The starting design is a 73-residue minibinder aimed at a heme-binding protein from Pseudomonadota.

Target: MRMHHLLAVSAICLLTSLPVRAQDATVTYKSLGLEVALDAARAALAECQKQGFQVAVAVVDRFGTPQVLLRDRFAGPHTPPTATGKAWTAATFRTNTTELDALTKPGMPQAGLRQLPNVVVLGGGMRIEAGGSTVGAIGVSGAPGGESDDACAKAGIAAIQDKLDF

Starting design: MKKMSREEFREALYGALLILSDADADLGDPEEKEYLFNIFLSAFRMGGTDVDAEELRKIYDEAREEVLEEAEQ

The binder meets the target with its first two helices. On helix 1, A16, I19 and L20 cover a hydrophobic patch formed by target F93, L100 and L113, while L18 lies against target P109 and Q110. E11 and A12 meet target Q115. On helix 2, E32 forms a salt bridge with target R94, Y35 rests on target F63, and F40, A43 and F44 spread across target W88, F93, L116 and P117.

All the structures and outcomes here are model predictions, and none comes from an experiment.

## Mutant 1: E8→R and E31→D

With E8→R and E31→D, the mutant ranks level with the start, which remains the running best. Binder residue 8 only grazes target Q115 with either charge, and shortening E31 removes a faint touch on target V27. Neither side chain seems to have much to lose.

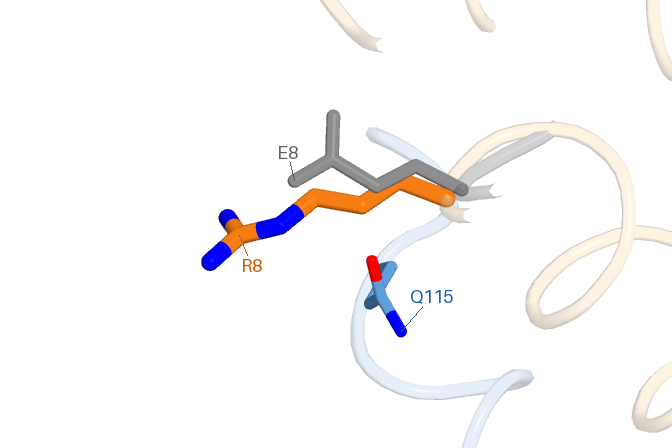
E8→R beside target Q115, with the old side chain in gray, the new one in orange and the target in blue. Throughout, dashed lines are the polar contacts of just the one model drawn; the discussion ignores those that don't recur across predictions.

## Mutant 2: A12→V and E31→D

Combining A12→V with E31→D is predicted to be advantageous, and both changes enter the running best. On helix 1, alanine rests on target Q115 alone, while valine also reaches G112 and L116. Binder I19 gains target F93, although E11 loses its hydrogen bond to Q115 and L20 leaves R94. D31 has no lasting contact and was also in the neutral first mutant, so the likelier cause is valine's extra methyl groups filling space against the target.

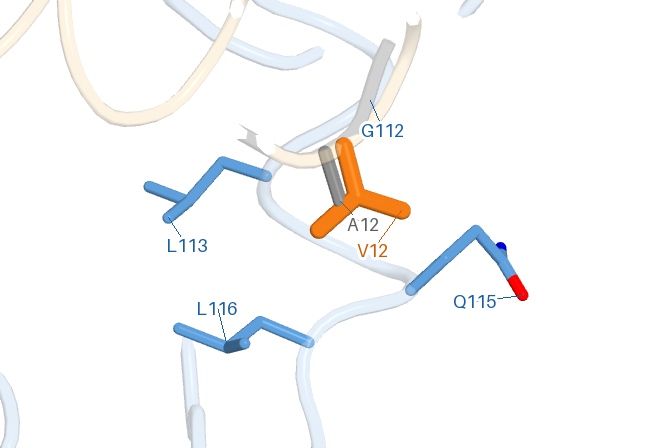
A12→V among target G112, L113, Q115 and L116.

## Mutant 3: E11→S and V12→A

The mutant carrying E11→S and V12→A ranks lower than the running best. Alanine merely skims the target residues that valine sits firmly against, and binder I19 loses target F93. Position 11 touches lightly as either glutamate or serine. This supports the case for valine, though the serine may share the blame.

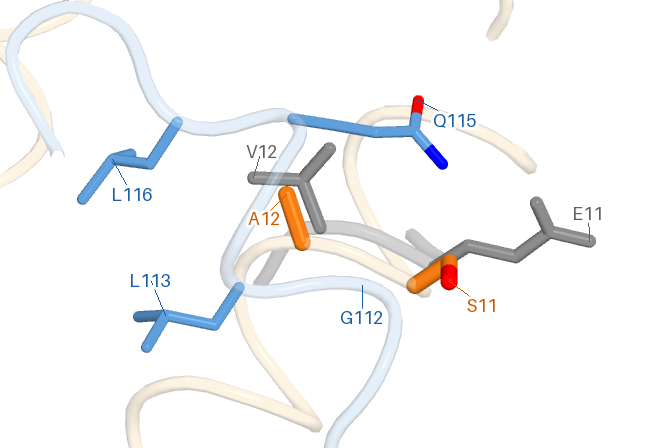
V12→A and E11→S near target G112, L113, Q115 and L116.

## Mutant 4: G15→I and F40→I

G15→I with F40→I is predicted to be severely damaging, and the binder no longer has a reliable placement. G15 lies where helix 1 passes target P109, Q110 and L113, so a branched side chain may push the helix away. Isoleucine at 40 also gives up the ring that covers target F93 and L116. Either could be responsible.

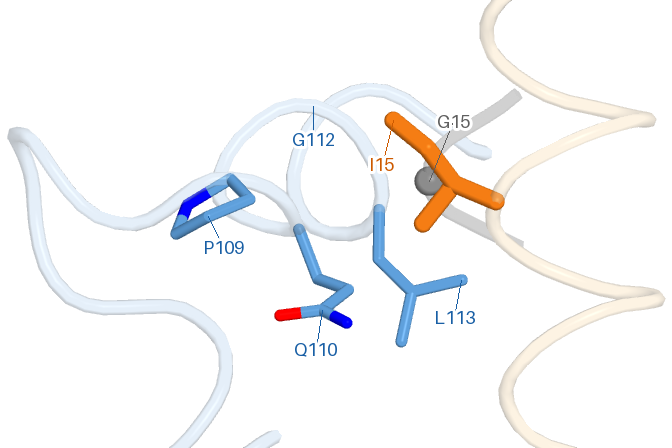
G15→I against target P109, Q110, G112 and L113.

## Mutant 5: A16→P and I39→V

Predicted affinity is lower with A16→P and I39→V. Proline keeps target F93 and adds L113, while residue 39 on helix 2 moves from target W88 to T92. Binder I19 trades target F93 and L103 for L113, and D24 gains a salt bridge to target R94. Proline cannot donate a backbone hydrogen bond, so distortion of helix 1 could outweigh the new contacts.

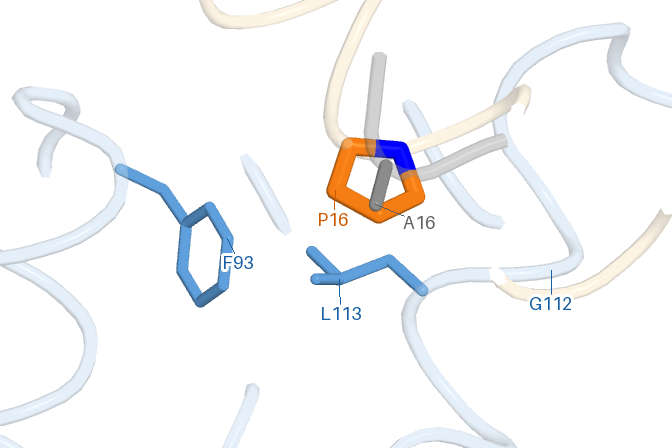
A16→P near target F93, G112 and L113.

## Mutant 6: G15→A and I19→L

Together, G15→A and I19→L score below the running best. The new methyl at 15 presses on target Q110, G112 and L113. Leucine at 19 keeps target L100, L103 and Q110 but swaps F93 for L113. Crowding at 15 or a poorer shape at 19 would each fit, and added contact evidently need not mean a better design.

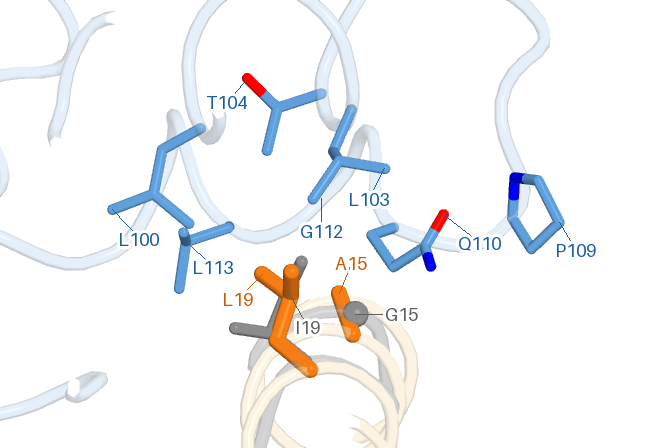
I19→L and G15→A with target L100, L103, Q110, G112 and L113.

## Mutant 7: E32→D and F40→L

E32→D plus F40→L ranks lower. Aspartate keeps the charge but is one carbon shorter, and the salt bridge to target R94 disappears. Leucine still meets target F93 and L116, with less surface than phenylalanine offers, and binder I19 loses target F93 and L103. Both changes look conservative, yet both may leave a side chain too short for its job.

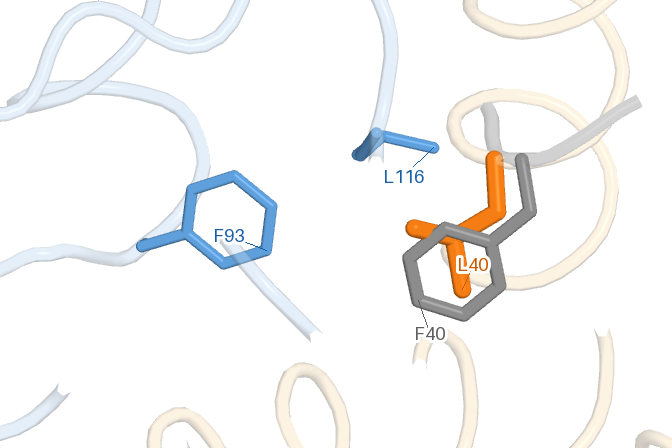
F40→L beside target F93 and L116.

## Mutant 8: L20→N and G47→F

With L20→N and G47→F, the design scores far below the running best. Asparagine stays against target F93, placing a polar amide on a hydrophobic ring, where shedding water is probably costly. Phenylalanine at the end of helix 2 gains packing on target P117 and N118, though its bulk could bring strain of its own.

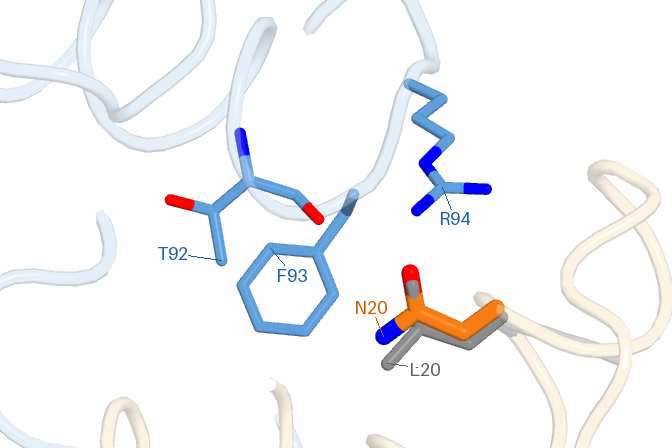
L20→N near target T92, F93 and R94.

## Mutant 9: A23→T and I39→Q

The pair A23→T and I39→Q is predicted to be tolerated, and the running best stays. Threonine rests on target R94 as alanine does. Glutamine keeps target W88 and hydrogen-bonds to T92 and the backbone of F63, while binder D24 gains a salt bridge to R94. These polar contacts bring no net gain, perhaps because they only replace bonds to water.

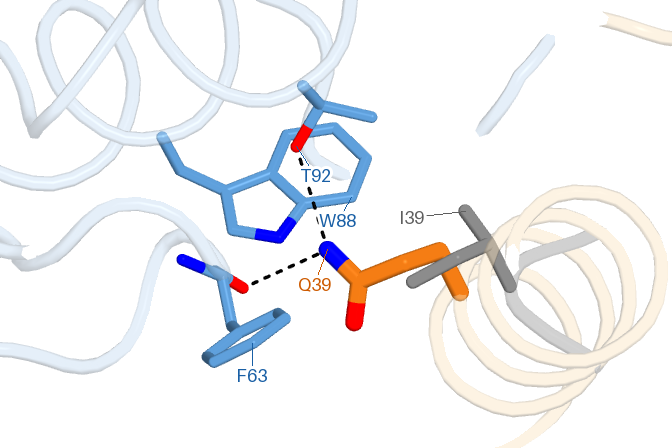
I39→Q among target F63, W88 and T92.

## Mutant 10: M4→Y and T49→V

The mutant with M4→Y and T49→V ranks higher, and both changes are carried forward. M4, in the loop before helix 1, has no persistent contact, whereas tyrosine hydrogen-bonds to the backbone of target Q115. Residue 49, in the loop after helix 2, brushes target P117 before and after. Binder I19 also picks up target L113, and L20 regains R94. The tyrosine is the more visible explanation, but valine's contribution cannot be separated from it.

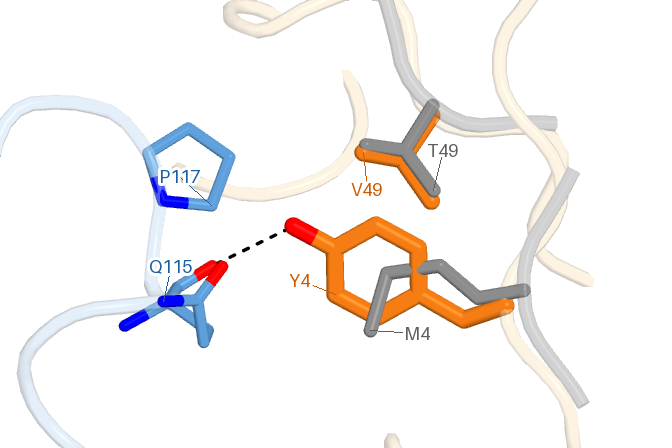
M4→Y and T49→V with target Q115 and P117.

## Mutant 11: E8→R and E11→D

Predicted affinity is about unchanged by E8→R and E11→D, so neither is kept. Residue 8 stays clear of the target, and residue 11 hardly reaches target G112 at either length. This edge of helix 1 appears permissive.

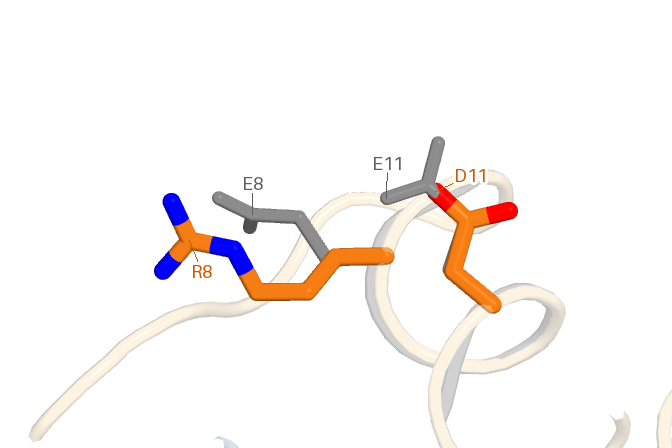
E11→D and E8→R, with no target residue close enough to draw.

## Mutant 12: E8→R and G28→E

E8→R with G28→E scores on a par with the running best and is set aside. This time the arginine lies against target Q115 and hydrogen-bonds to it, while loop residue 28 remains out of contact. A bond that appears in only some arginine mutants is probably too fleeting to matter.

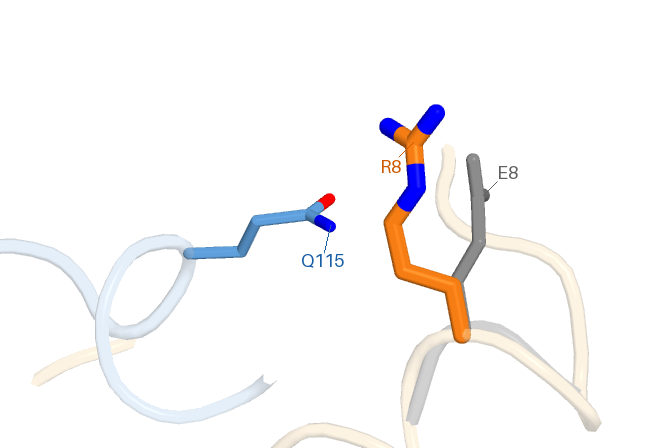
E8→R next to target Q115.

## Mutant 13: G28→E and L68→I

G28→E and L68→I leave the ranking essentially where it is, and the running best stands. Neither the loop position nor residue 68 on helix 3 engages the target before or after, which fits the lack of effect.

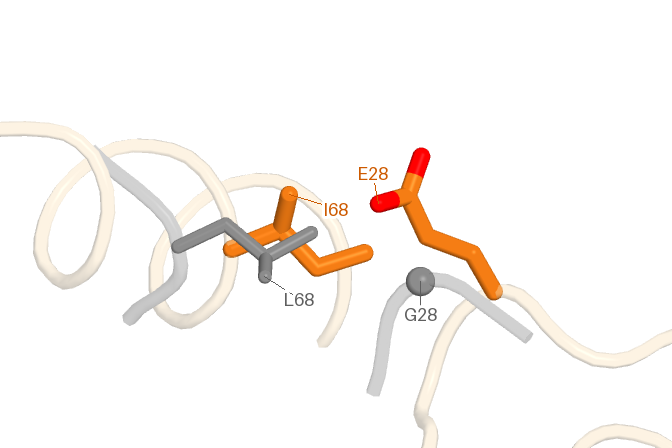
G28→E and L68→I, with no target residue near enough to show.

## Mutant 14: P30→R and F44→Y

Making P30→R and F44→Y is predicted to be damaging. Residue 30 stays off the target, and tyrosine covers target L116 and P117 just as phenylalanine does, so the contacts do not explain the drop. The hydroxyl may suit this nonpolar spot poorly, or proline may help set the start of helix 2.

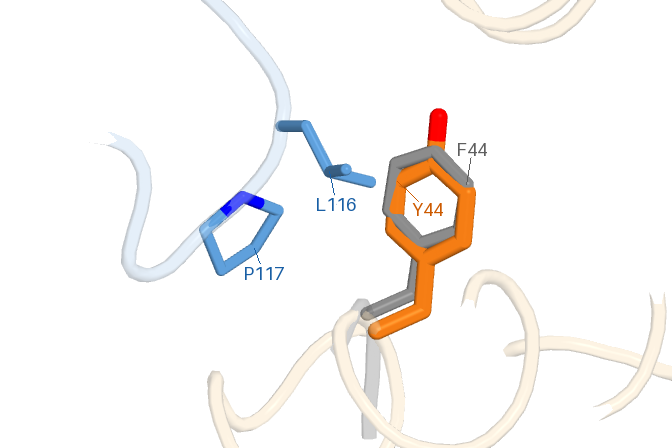
F44→Y over target L116 and P117.

## Mutant 15: I39→T and E66→K

The design is predicted to tolerate I39→T and E66→K, with no gain to carry forward. In the running best, residue 39 now only skirts target W88 and T92, and threonine does the same. The charge reversal on helix 3 is away from the interface. Binder I19 loses target L113 without evident cost.

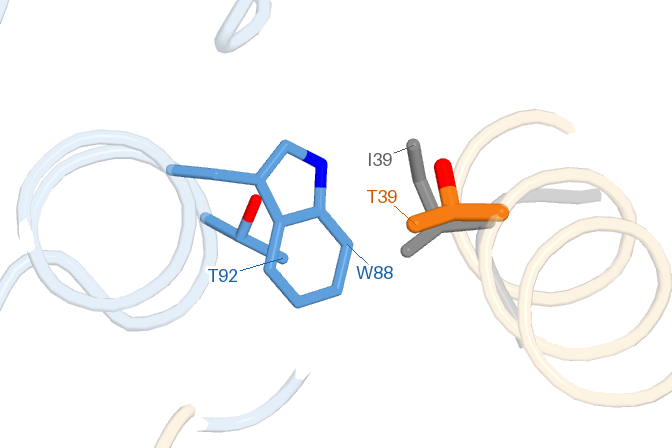
I39→T near target W88 and T92.

## Mutant 16: L20→F and E32→M

Predicted affinity is much lower with L20→F and E32→M. Phenylalanine keeps target F93 but shifts from R94 to T92, and uncharged methionine cannot form the salt bridge to R94. Binder F40 also loses target F93, suggesting that the new ring disturbs its neighbors. With asparagine also faring badly at 20, that position may need both leucine's size and its hydrophobicity.

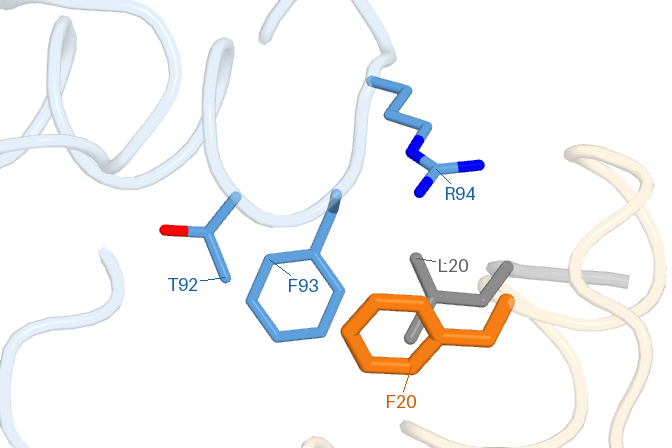
L20→F among target T92, F93 and R94.

## Mutant 17: F40→V and F44→W

F40→V together with F44→W ranks far lower. Valine holds target L116 but no longer reaches F93, and binder I19 loses F93 too. Tryptophan stays on target L116 and P117, so its extra bulk finds no new partner. Thinner coverage of F93 is a plausible cause, consistent with every smaller residue tried at 40.

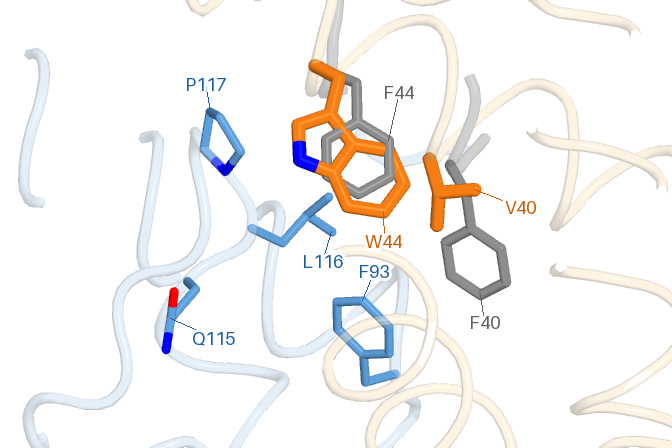
F44→W and F40→V with target F93, L116 and P117.

## Mutant 18: G15→Y and A16→Y

Introducing G15→Y and A16→Y is predicted to be highly damaging, and the binding arrangement becomes uncertain. The original residues let helix 1 lie close to target F93, P109, Q110 and L113. Two large rings probably cannot fit in that space.

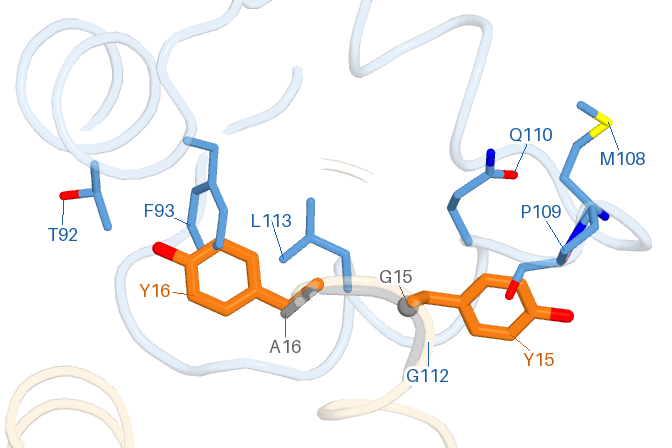
A16→Y and G15→Y, laid onto the earlier design's pose, with target F93, P109, Q110 and L113.

## Mutant 19: D31→P and A43→Y

With D31→P and A43→Y, the mutant scores far below the running best. Tyrosine keeps alanine's contact with target L116 and adds packing and a hydrogen bond on W88, while binder L20 loses target R94. Residue 31 stays out of contact. The contacts alone do not account for so large a fall, but the ring may wedge helix 2 outward, or proline may disturb its first turn.

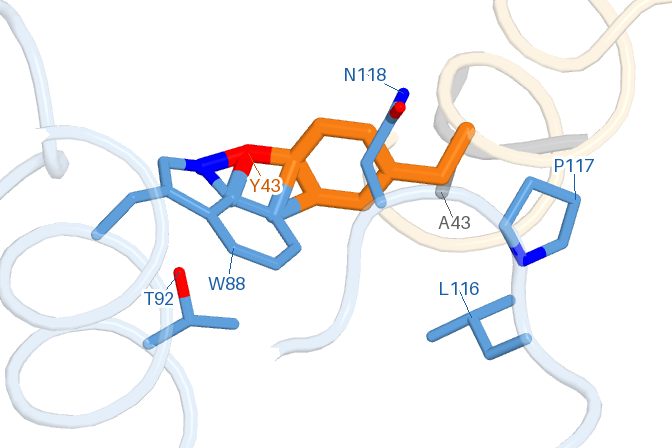
A43→Y among target W88, T92, L116 and P117.

## What this target wants

The best design overall is mutant 10, which carries M4→Y, A12→V, E31→D and T49→V. It ranks higher than the start, and its interface is predicted with confidence.

Final design: MKKYSREEFREVLYGALLILSDADADLGDPDEKEYLFNIFLSAFRMGGVDVDAEELRKIYDEAREEVLEEAEQ

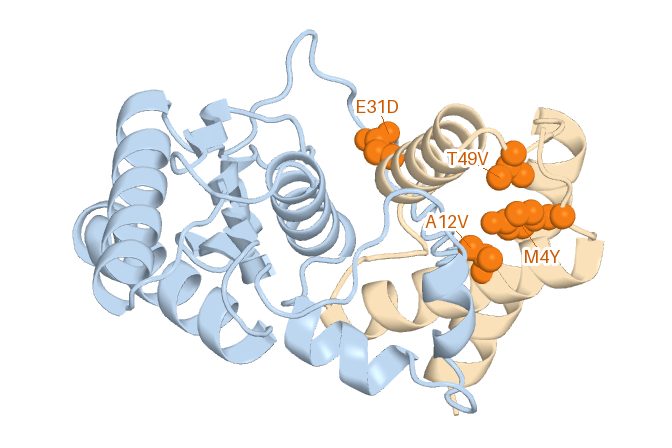
The final complex, with the target in pale blue, the binder in pale orange and the changed side chains as orange spheres.

Since the changes come in pairs, the preferences at single positions are inferences. The predictions favor closely fitted hydrophobic cover over target F93, L100, L113, L116 and P117, supplied by binder I19, L20, F40 and F44. They favor very small residues at binder 15 and 16, where helix 1 runs close to the target, and alanine at 43. Position 12 appears to have room for valine.

Around that core, the favored design has a glutamate at 32 long enough to reach target R94 and a tyrosine at 4 bonded to the backbone of target Q115, the latter accompanied by valine at 49. Binder L18, A23 and Y35 complete the rim. Positions 8, 11, 28, 39, 66 and 68 accept some variation without a predicted gain.

The predictions argue against bulk at 15, 16, 43 or 47, a polar or aromatic residue at 20, a smaller residue at 40, a larger ring at 44, a shorter or uncharged residue at 32, and new prolines in the binding helices. They also give little reward for extra contacts when the fit of the core is disturbed.